User: What surface does this antibody Fv cover on its target, a bacterial 3-hydroxyacyl-ACP dehydratase?

Target: MSILIEEVSLAAVTNVTIDEKGRHSRTFRFPAGFVGFGGHFPDQAILPGVVQLVAAQNVAQNGPAADKVLKRVENAKFLLRIGPKEDVCVSCRFSQKGNETVAETRVECNRGVAALFNLVYSTGSEES

Starting design: VH: QVQLQQSGAELVRPGTSVKISCKASGYSFTDYNPGWVKQRPGHGLEWIGDIFTVLGLENYNEKFKGKATLTADTSSSTAYMQLSSLTSEDSAVYFCATGFNYYAYWGQGTTLTVSS VL: DIQMTQSSSSFSVSLGDRTTITCKASEDIYEMLAWFQQKPGNAPRLLISGATYLQTGVPSRFSGSGSGKDYTLSITSLQTEDVATYYCQQQMIFRLTFGGGTKLEIK

This is the structural model for those sequences.
């Protein structure tokens, strides 16, 4: 098991919840000692983009993407820096695009939307 | 201590392929993203692509799609880059590099010379 | 794609002078920028991450600043060992791009 996957899972402060529109969300809080802040001074650390992707995968795979394989990430924008101890809400809205499941992902902090990207999943057995 | 050791220099003919290796030690290979950078004299540094090992994703600079193929072998902690259909434009030093969200660790470089 | 422009490809400076190197992004990169130093025959060395965070072992005469699209590497009191080429790199995930590099030479 990846240390990063384990540490992201431990940073979750809520369960995955589903709203009336089917959006799955989970709140995370990354402590100053979180493995992803390696090489940064305390209080100046920047949450890596790959950590945000792992958090989004955590949310998506507790939902419609549970038995599916991540194939690519599309349309990524990173808009705000996220530091230690911030509440980070990661939410996914799911849609179908041909044989692929798309998790439209939003990463939010108290200052607004920090990242947007789409996780694209398929069954893993599909080969073209 | 994180170390990246690249395979040795290559002298090859146009139209062939080459595979460059980058063996990692001193870190959890699955948690870091090995990336590849090209440097021709006078052209600076060009990012080729990387592998998000934790997610199983390869990302490529569009310029290098079809030219470069990136793979990783987690059992040997080794990243590979294959360059195909070589031309003189592919003659360069190639670096592997890694880190959580920036390239803090670099290999020594592999010189590729494509010559008829 | 985010283009990174270092407008000066090279320039000569005197020892002990303060020097600045600029880097401009084609869109806002939210301070997700690294600076690298490279000397001939060597791999690049990470100096600064996150636009301003000096890496361990890097002399304090190096500093980074900037926001939005405009970023600066400063070297106060230039030393002979600072003769190198300096690259910026935007660190927005999925596609990393380098600036063209700025070579510092001693007058």
């Amino acid at each position: 098991m990846s240390i990063l996957i384990e540490e992201v899972s431990l940073a979750a402060v809520t369960n995955v919840t589903i709203d009336e529109k089917g959006r799955h969300s989970r709140t995370f809080r990354f402590p100053a000692g979180f493995v992803g802040f390696g090489g940064h001074f305390p209080d100046q650390a920047i949450l890596p983009g790959v950590v945000q992707l792992v958090a989004a995968q955590n949310v998506a795979q507790n939902g419609p993407a549970a038995d599916k394989v991540l194939k690519r990430v599309e349309n990524a924008k990173f808009l705000l820096r996220i530091g230690p101890k911030e509440d980070v809400c990661v939410s996914c809205r799911f849609s179908q695009k041909g044989n692929e499941t798309v998790a439209e992902t939003r990463v939010e902090c108290n200052r607004g939307v920090a990242a947007l990207f789409n996780l694209v999943y398929s069954t893993g057995s599909e080969e073209s | 201590q994180v170390q990246l050791q690249q395979s040795g220099a290559e002298l090859v003919r146009p139209g062939t392929s080459v595979k460059i290796s980058c063996k990692a030690s001193g870190y959890s290979f699955t948690d870091y993203n090995p990336g590849w950078v090209k440097q021709r004299p006078g052209h600076g540094l060009e990012w080729i692509g990387d592998i998000f090992t934790v997610l199983g994703l390869e990302n490529y600079n569009e310029k290098f799609k079809g030219k470069a193929t990136l793979t990783a072998d987690t059992s040997s902690s080794t990243a590979y880059m294959q360059l195909s259909s070589l031309t003189s434009e592919d003659s360069a030093v190639y670096f592997c590099a890694t880190g959580f969200n920036y390239y803090a660790y670099w290999g020594q470089g592999t010189t590729l010379t494509v010559s008829s | 794609d985010i283009q990174m422009t270092q407008s000066s490809s090279s320039f000569s400076v005197s020892l002990g002078d303060r020097t600045t190197i600029t880097c401009k992004a084609s869109e806002d990169i939210y301070e997700m920028l690294a600076w690298f130093q490279q000397k001939p025959g060597n791999a690049p060395r990470l100096l600064i991450s996150g636009a301003t965070y000096l890496q361990t072992g890097v002399p304090s005469r190096f500093s980074g600043s900037g926001s939005g699209k405009d970023y600066t590497l400063s070297i106060t009191s230039l030393q002979t060992e600072d003769v190198a080429t300096y690259y910026c790199q935007q660190q927005m995930i999925f596609r990393l791009t380098f600036g063209g590099g700025t070579k510092l030479e001693i007058k």

Expert: It covers a hydrophobic patch around target Val50, Leu53 and Phe78, bordered by the N-terminus and a loop bearing Arg81. Binder residues are marked HC or LC for heavy or light chain, and numbering runs sequentially along each chain. All structures and binding effects here are predicted, not measured.

User: Can I order LC leucine 54 to tyrosine without worrying about losing binding?

Expert: Yes, predicted binding holds steady. Either side chain only grazes target Phe41, so the ring seems to add little. The starting design remains the running best.

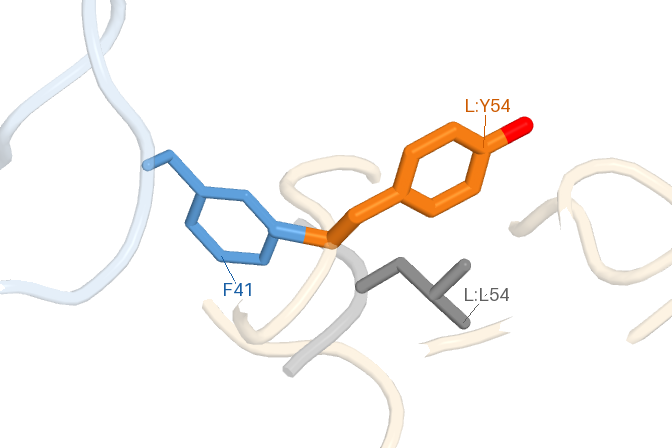
LC leucine 54 to tyrosine beside target Phe41, with the old side chain gray, the new one orange and target residues blue. In every panel, a dashed line is a polar contact in that particular model; the text counts only contacts that most of the models share.

User: Is the candidate with HC threonine 30 to lysine and HC valine 54 to leucine a weaker or stronger partner?

Expert: Weaker, the predictions suggest. HC Lys30 reaches target Met1, while HC Leu54 trades target Val54 for Leu4. Either swap could be responsible.

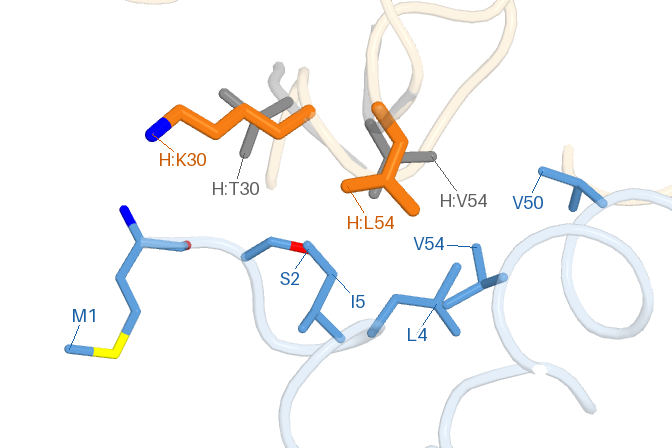
HC threonine 30 to lysine and valine 54 to leucine, with target Met1, Leu4, Ile5 and Val54.

User: Does LC phenylalanine 94 to serine hold the target more tightly?

Expert: Seemingly not; its modelled grip loosens. The ring nestles among target Leu53, Val73, Ala76 and Phe78, whereas serine makes no lasting contact, probably leaving that hydrophobic pocket empty.

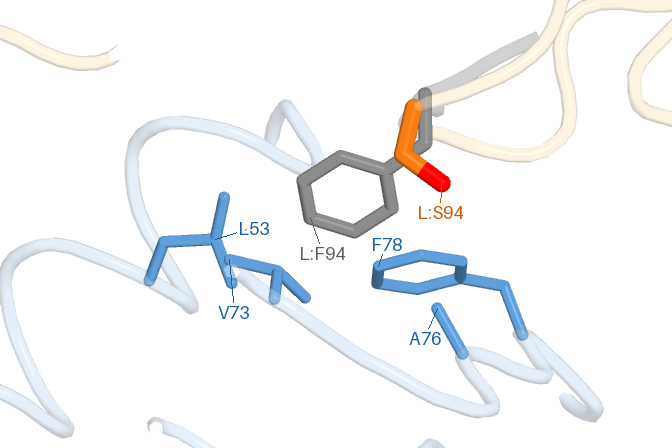
LC phenylalanine 94 to serine, with target Leu53, Val73, Ala76 and Phe78.

User: What happens with HC leucine 55 to proline, LC glycine 50 to alanine and LC tyrosine 53 to tryptophan?

Expert: Predicted binding deteriorates sharply, and the complex cannot be placed reliably. In the running best, HC Leu55 lies against target Leu53, Val54 and Leu70, while LC Gly50 and LC Tyr53 sit by target Ile46 and Arg81. Proline could distort its loop, or the larger residues could crowd the interface.

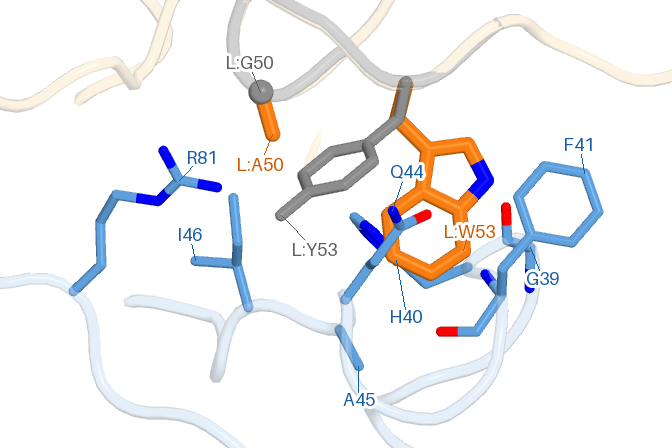
LC tyrosine 53 to tryptophan and glycine 50 to alanine, laid onto the earlier pose, with target Gln44, Ile46 and Arg81.

User: Characterise the outcome of HC threonine 30 to arginine with HC leucine 55 to glycine.

Expert: Severely impaired predicted binding, with no dependable pose. HC Thr30 only brushes target Ser2, so losing the hydrophobic contacts of HC Leu55 is a plausible cause, though neither swap is tested alone.

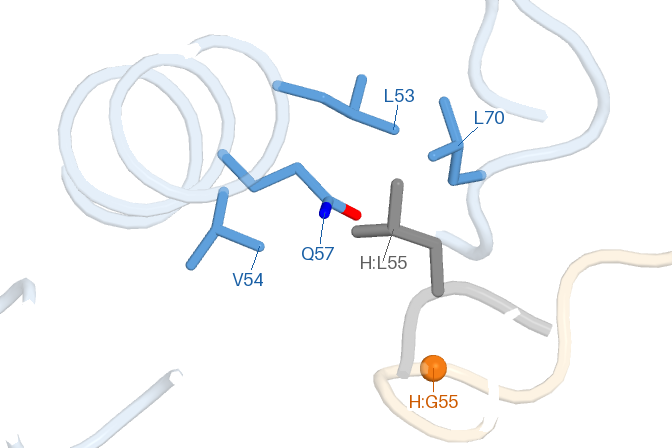
HC leucine 55 to glycine, with target Leu53, Val54, Gln57 and Leu70.

User: Is LC tyrosine 30 to phenylalanine worse at binding than the running best?

Expert: Yes, it is predicted to be worse. The ring keeps target Leu79 and adds Phe78, so the contacts don't explain why removing the hydroxyl hurts.

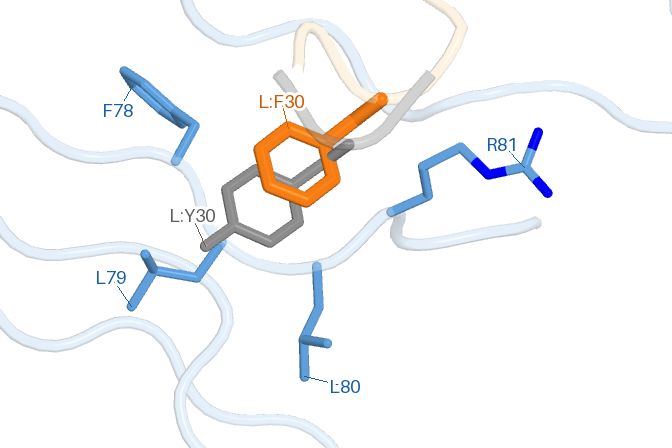
LC tyrosine 30 to phenylalanine, with target Phe78 and Leu79.

User: Can I safely order HC phenylalanine 52 to arginine with LC isoleucine 93 to proline?

Expert: No, predicted binding drops steeply, and no credible pose emerges. Both original residues touch target Leu53, and LC Ile93 also meets target Gly49, Val50 and Phe78. A charge in this greasy patch or a proline-constrained loop could each be to blame.

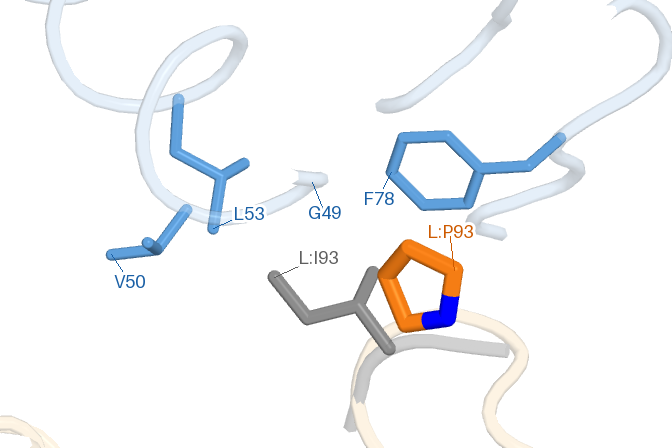
LC isoleucine 93 to proline, laid onto the earlier pose, with target Gly49, Val50, Leu53 and Phe78.

User: Does LC methionine 92 to alanine make a weaker or stronger partner?

Expert: Stronger, by prediction. Methionine leans on target Phe78, whereas alanine forms a backbone-to-backbone hydrogen bond with it, perhaps because a small side chain lets the main chains approach. LC Glu27 also gains a salt bridge to target Lys77, though LC Ile93 loses some packing. This candidate becomes the running best.

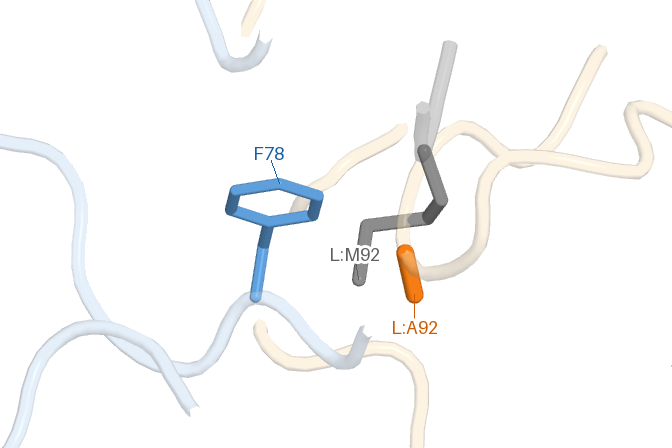
LC methionine 92 to alanine beside target Phe78.

User: Does HC valine 54 to phenylalanine hold on more tightly?

Expert: Seemingly not; its computed grip stays similar. The ring keeps target Leu4 and Val54 and exchanges Ile5 for Val50, apparently an even hydrophobic trade. The swap is not kept.

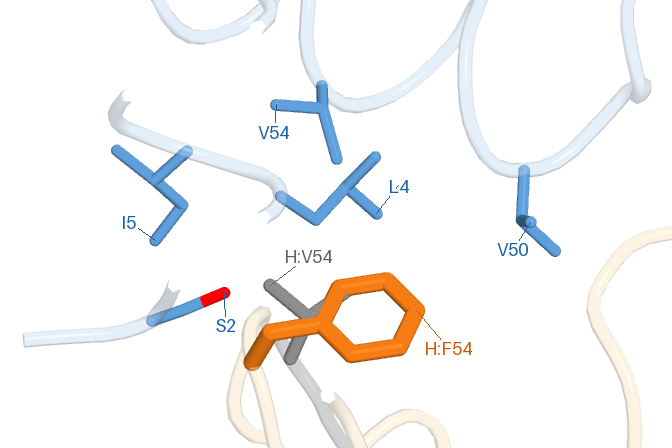
HC valine 54 to phenylalanine, with target Leu4, Ile5, Val50 and Val54.

User: What happens with LC glutamate 27 to threonine, LC threonine 56 to serine and LC phenylalanine 94 to lysine?

Expert: Predicted binding deteriorates greatly. The salt bridge to target Lys77 disappears, LC Ser56 loses a faint contact near target His40, and LC Lys94 merely skims target Ala76. The vacated pocket echoes the earlier serine swap, but the other changes may contribute.

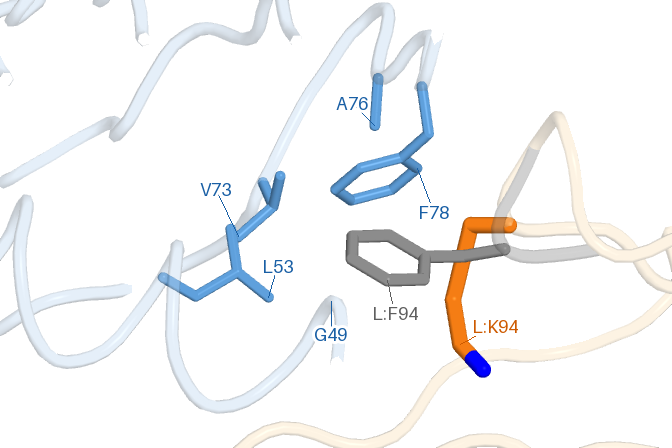
LC phenylalanine 94 to lysine, with target Leu53, Val73, Ala76 and Phe78.

User: Characterise the outcome of LC tyrosine 53 to aspartate.

Expert: Impaired binding, as modelled. Aspartate keeps target Gln44 and forms a salt bridge with Arg81, but gives up the ring's packing against Ile46 and Arg81. The new pairing may not repay the cost of partly burying a charge.

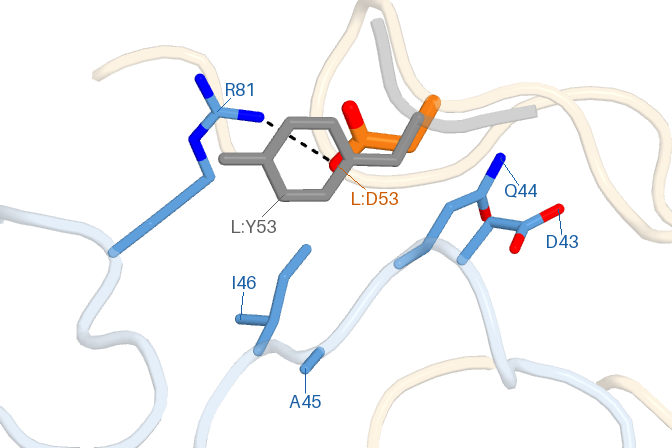
LC tyrosine 53 to aspartate, with target Gln44, Ile46 and Arg81.

User: Is HC tyrosine 32 to leucine with LC isoleucine 93 to threonine worse than the running best?

Expert: No, it is predicted to be better, and becomes the running best. HC position 32 has no stable target contact either way, and LC Thr93, like isoleucine, only lightly meets the stretch around target Lys77. LC Phe94 gains target Gly49, but the contacts single out neither swap.

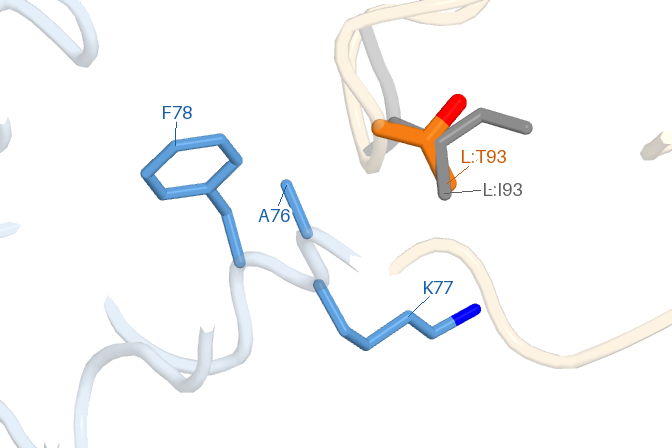
LC isoleucine 93 to threonine, with target Ala76, Lys77 and Phe78.

User: Can I order HC tyrosine 27 to histidine, LC tyrosine 30 to methionine and LC threonine 93 to isoleucine without losing binding?

Expert: No, expect a large drop. HC His27 loses a slight touch on target Val35, LC Met30 keeps target Leu79 but loses Lys77, and the restored LC Ile93 just grazes target Ala76. This fits a preference for LC Tyr30 without isolating it.

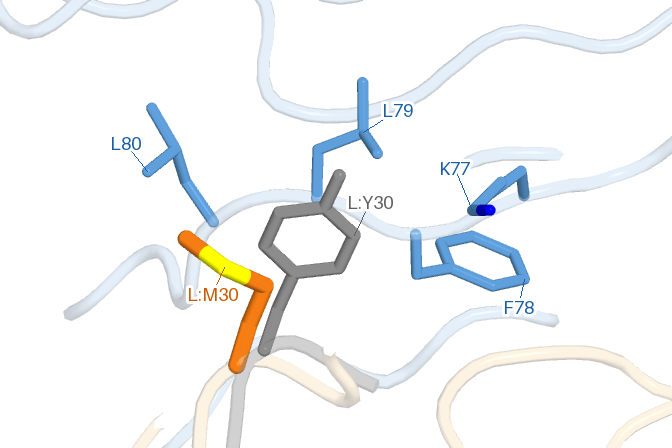
LC tyrosine 30 to methionine, with target Lys77 and Leu79.

User: Is LC tyrosine 53 to asparagine weaker or stronger?

Expert: Apparently neither, in the predictions, so tyrosine stays. Asparagine retains target Gln44 while losing Ile46 and Arg81. The ring therefore looks dispensable, hinting that aspartate's problem is its charge, although the two candidates have different backgrounds.

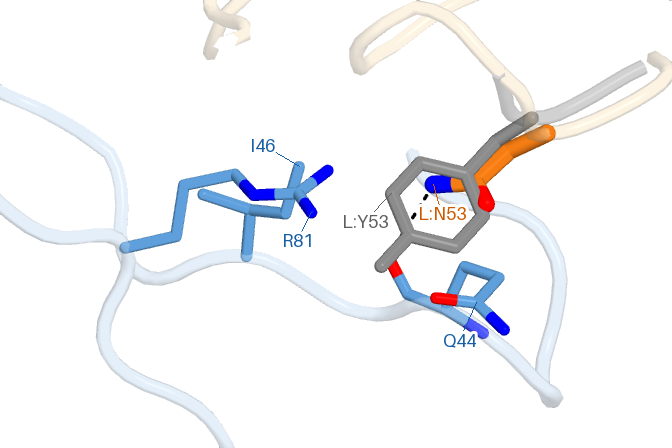
LC tyrosine 53 to asparagine, with target Gln44, Ile46 and Arg81.

User: Does HC valine 54 to serine with LC alanine 92 to isoleucine grip more tightly?

Expert: Seemingly not; the predicted grip loosens. Serine replaces packing against target Ile5 with glancing contacts. Isoleucine keeps the backbone bond to target Phe78 and touches Lys77, so that bond does not require a tiny residue. Lost hydrophobic contact at HC position 54 may matter, but the swaps aren't separated.

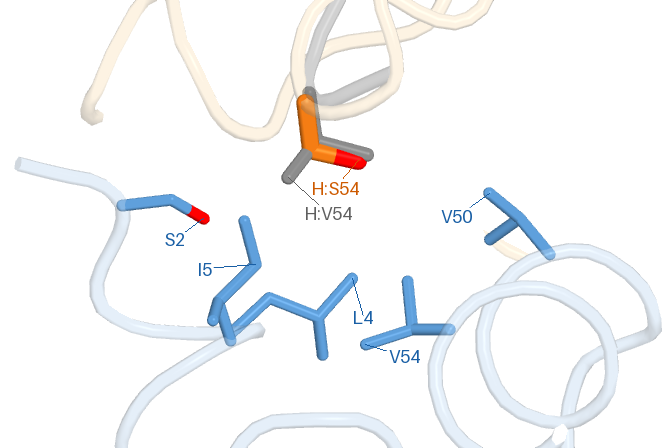
HC valine 54 to serine, with target Leu4, Ile5, Val50 and Val54.

User: What happens with HC phenylalanine 100 to leucine, HC alanine 104 to threonine and LC methionine 32 to phenylalanine?

Expert: Binding is predicted to improve, making this the running best. HC Leu100 keeps target Pro48 and trades Gly36 for Leu4 and Val50. LC Phe32 adds target Leu79 to methionine's Phe78, Leu80 and Arg81, while HC position 104 stays out of steady contact. Fuller hydrophobic packing may explain the gain, which belongs to the set.

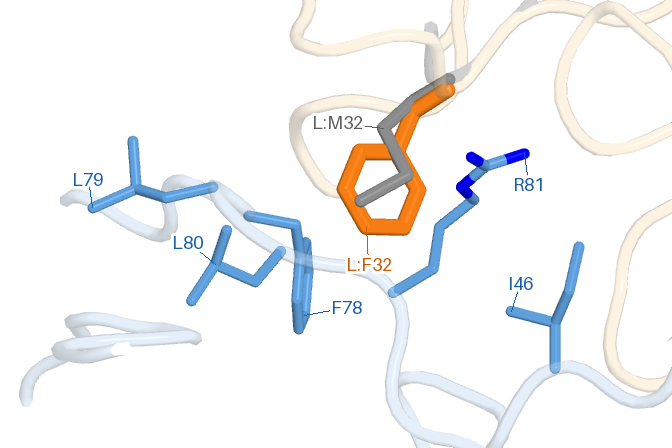
LC methionine 32 to phenylalanine, with target Phe78, Leu79, Leu80 and Arg81.

User: Characterise the outcome of LC tyrosine 30 to phenylalanine with LC phenylalanine 32 to leucine.

Expert: Impaired predicted binding. LC Phe30 loses target Lys77, and LC Leu32 loses target Leu79 and Leu80. The first swap is unfavorable alone in the starting design, so the second's share is uncertain.

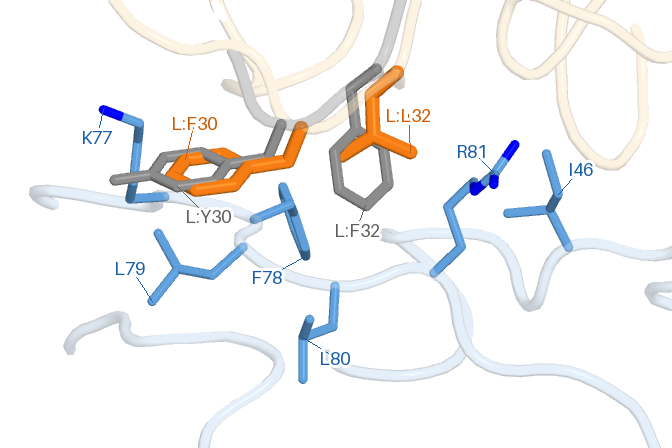
LC tyrosine 30 to phenylalanine and phenylalanine 32 to leucine, with target Lys77, Leu79 and Leu80.

User: Which design is best overall, and what does this target want?

Expert: The best carries HC Leu32, Leu100 and Thr104 with LC Phe32, Ala92 and Thr93. Its modelled interface is confident, and its predicted binding far exceeds the start's.

Final design: VH: QVQLQQSGAELVRPGTSVKISCKASGYSFTDLNPGWVKQRPGHGLEWIGDIFTVLGLENYNEKFKGKATLTADTSSSTAYMQLSSLTSEDSAVYFCATGLNYYTYWGQGTTLTVSS VL: DIQMTQSSSSFSVSLGDRTTITCKASEDIYEFLAWFQQKPGNAPRLLISGATYLQTGVPSRFSGSGSGKDYTLSITSLQTEDVATYYCQQQATFRLTFGGGTKLEIK

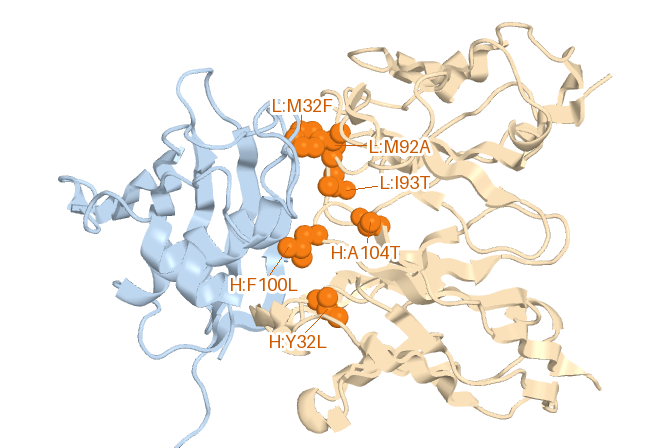
The final complex, target pale blue and binder pale orange, with side chains that differ from the start as orange spheres.

The predictions favor a hydrophobic center, with LC Phe94 in the pocket by target Leu53 and Phe78, and nonpolar HC Phe52, Val54, Leu55 and Leu100 over the neighboring helices. Along target Lys77 to Arg81, they favor tyrosine at LC 30 and alanine at LC 92 with its backbone hydrogen bond, plus LC Phe32 and LC Thr93, whose support comes only from combined swaps.

At the rim, the best model has HC Asp31 hydrogen bonding to the target's N-terminus, and LC Glu27 and LC Glu31 pairing with target Lys77 and Arg81. LC 53 tolerates neutral asparagine, LC 54 tyrosine and HC 54 phenylalanine.

The predictions argue against a small or polar residue at LC 94, aspartate at LC 53 and removing the hydroxyl of LC Tyr30. Less certainly, they disfavor proline, glycine or a charge in place of the central hydrophobic residues.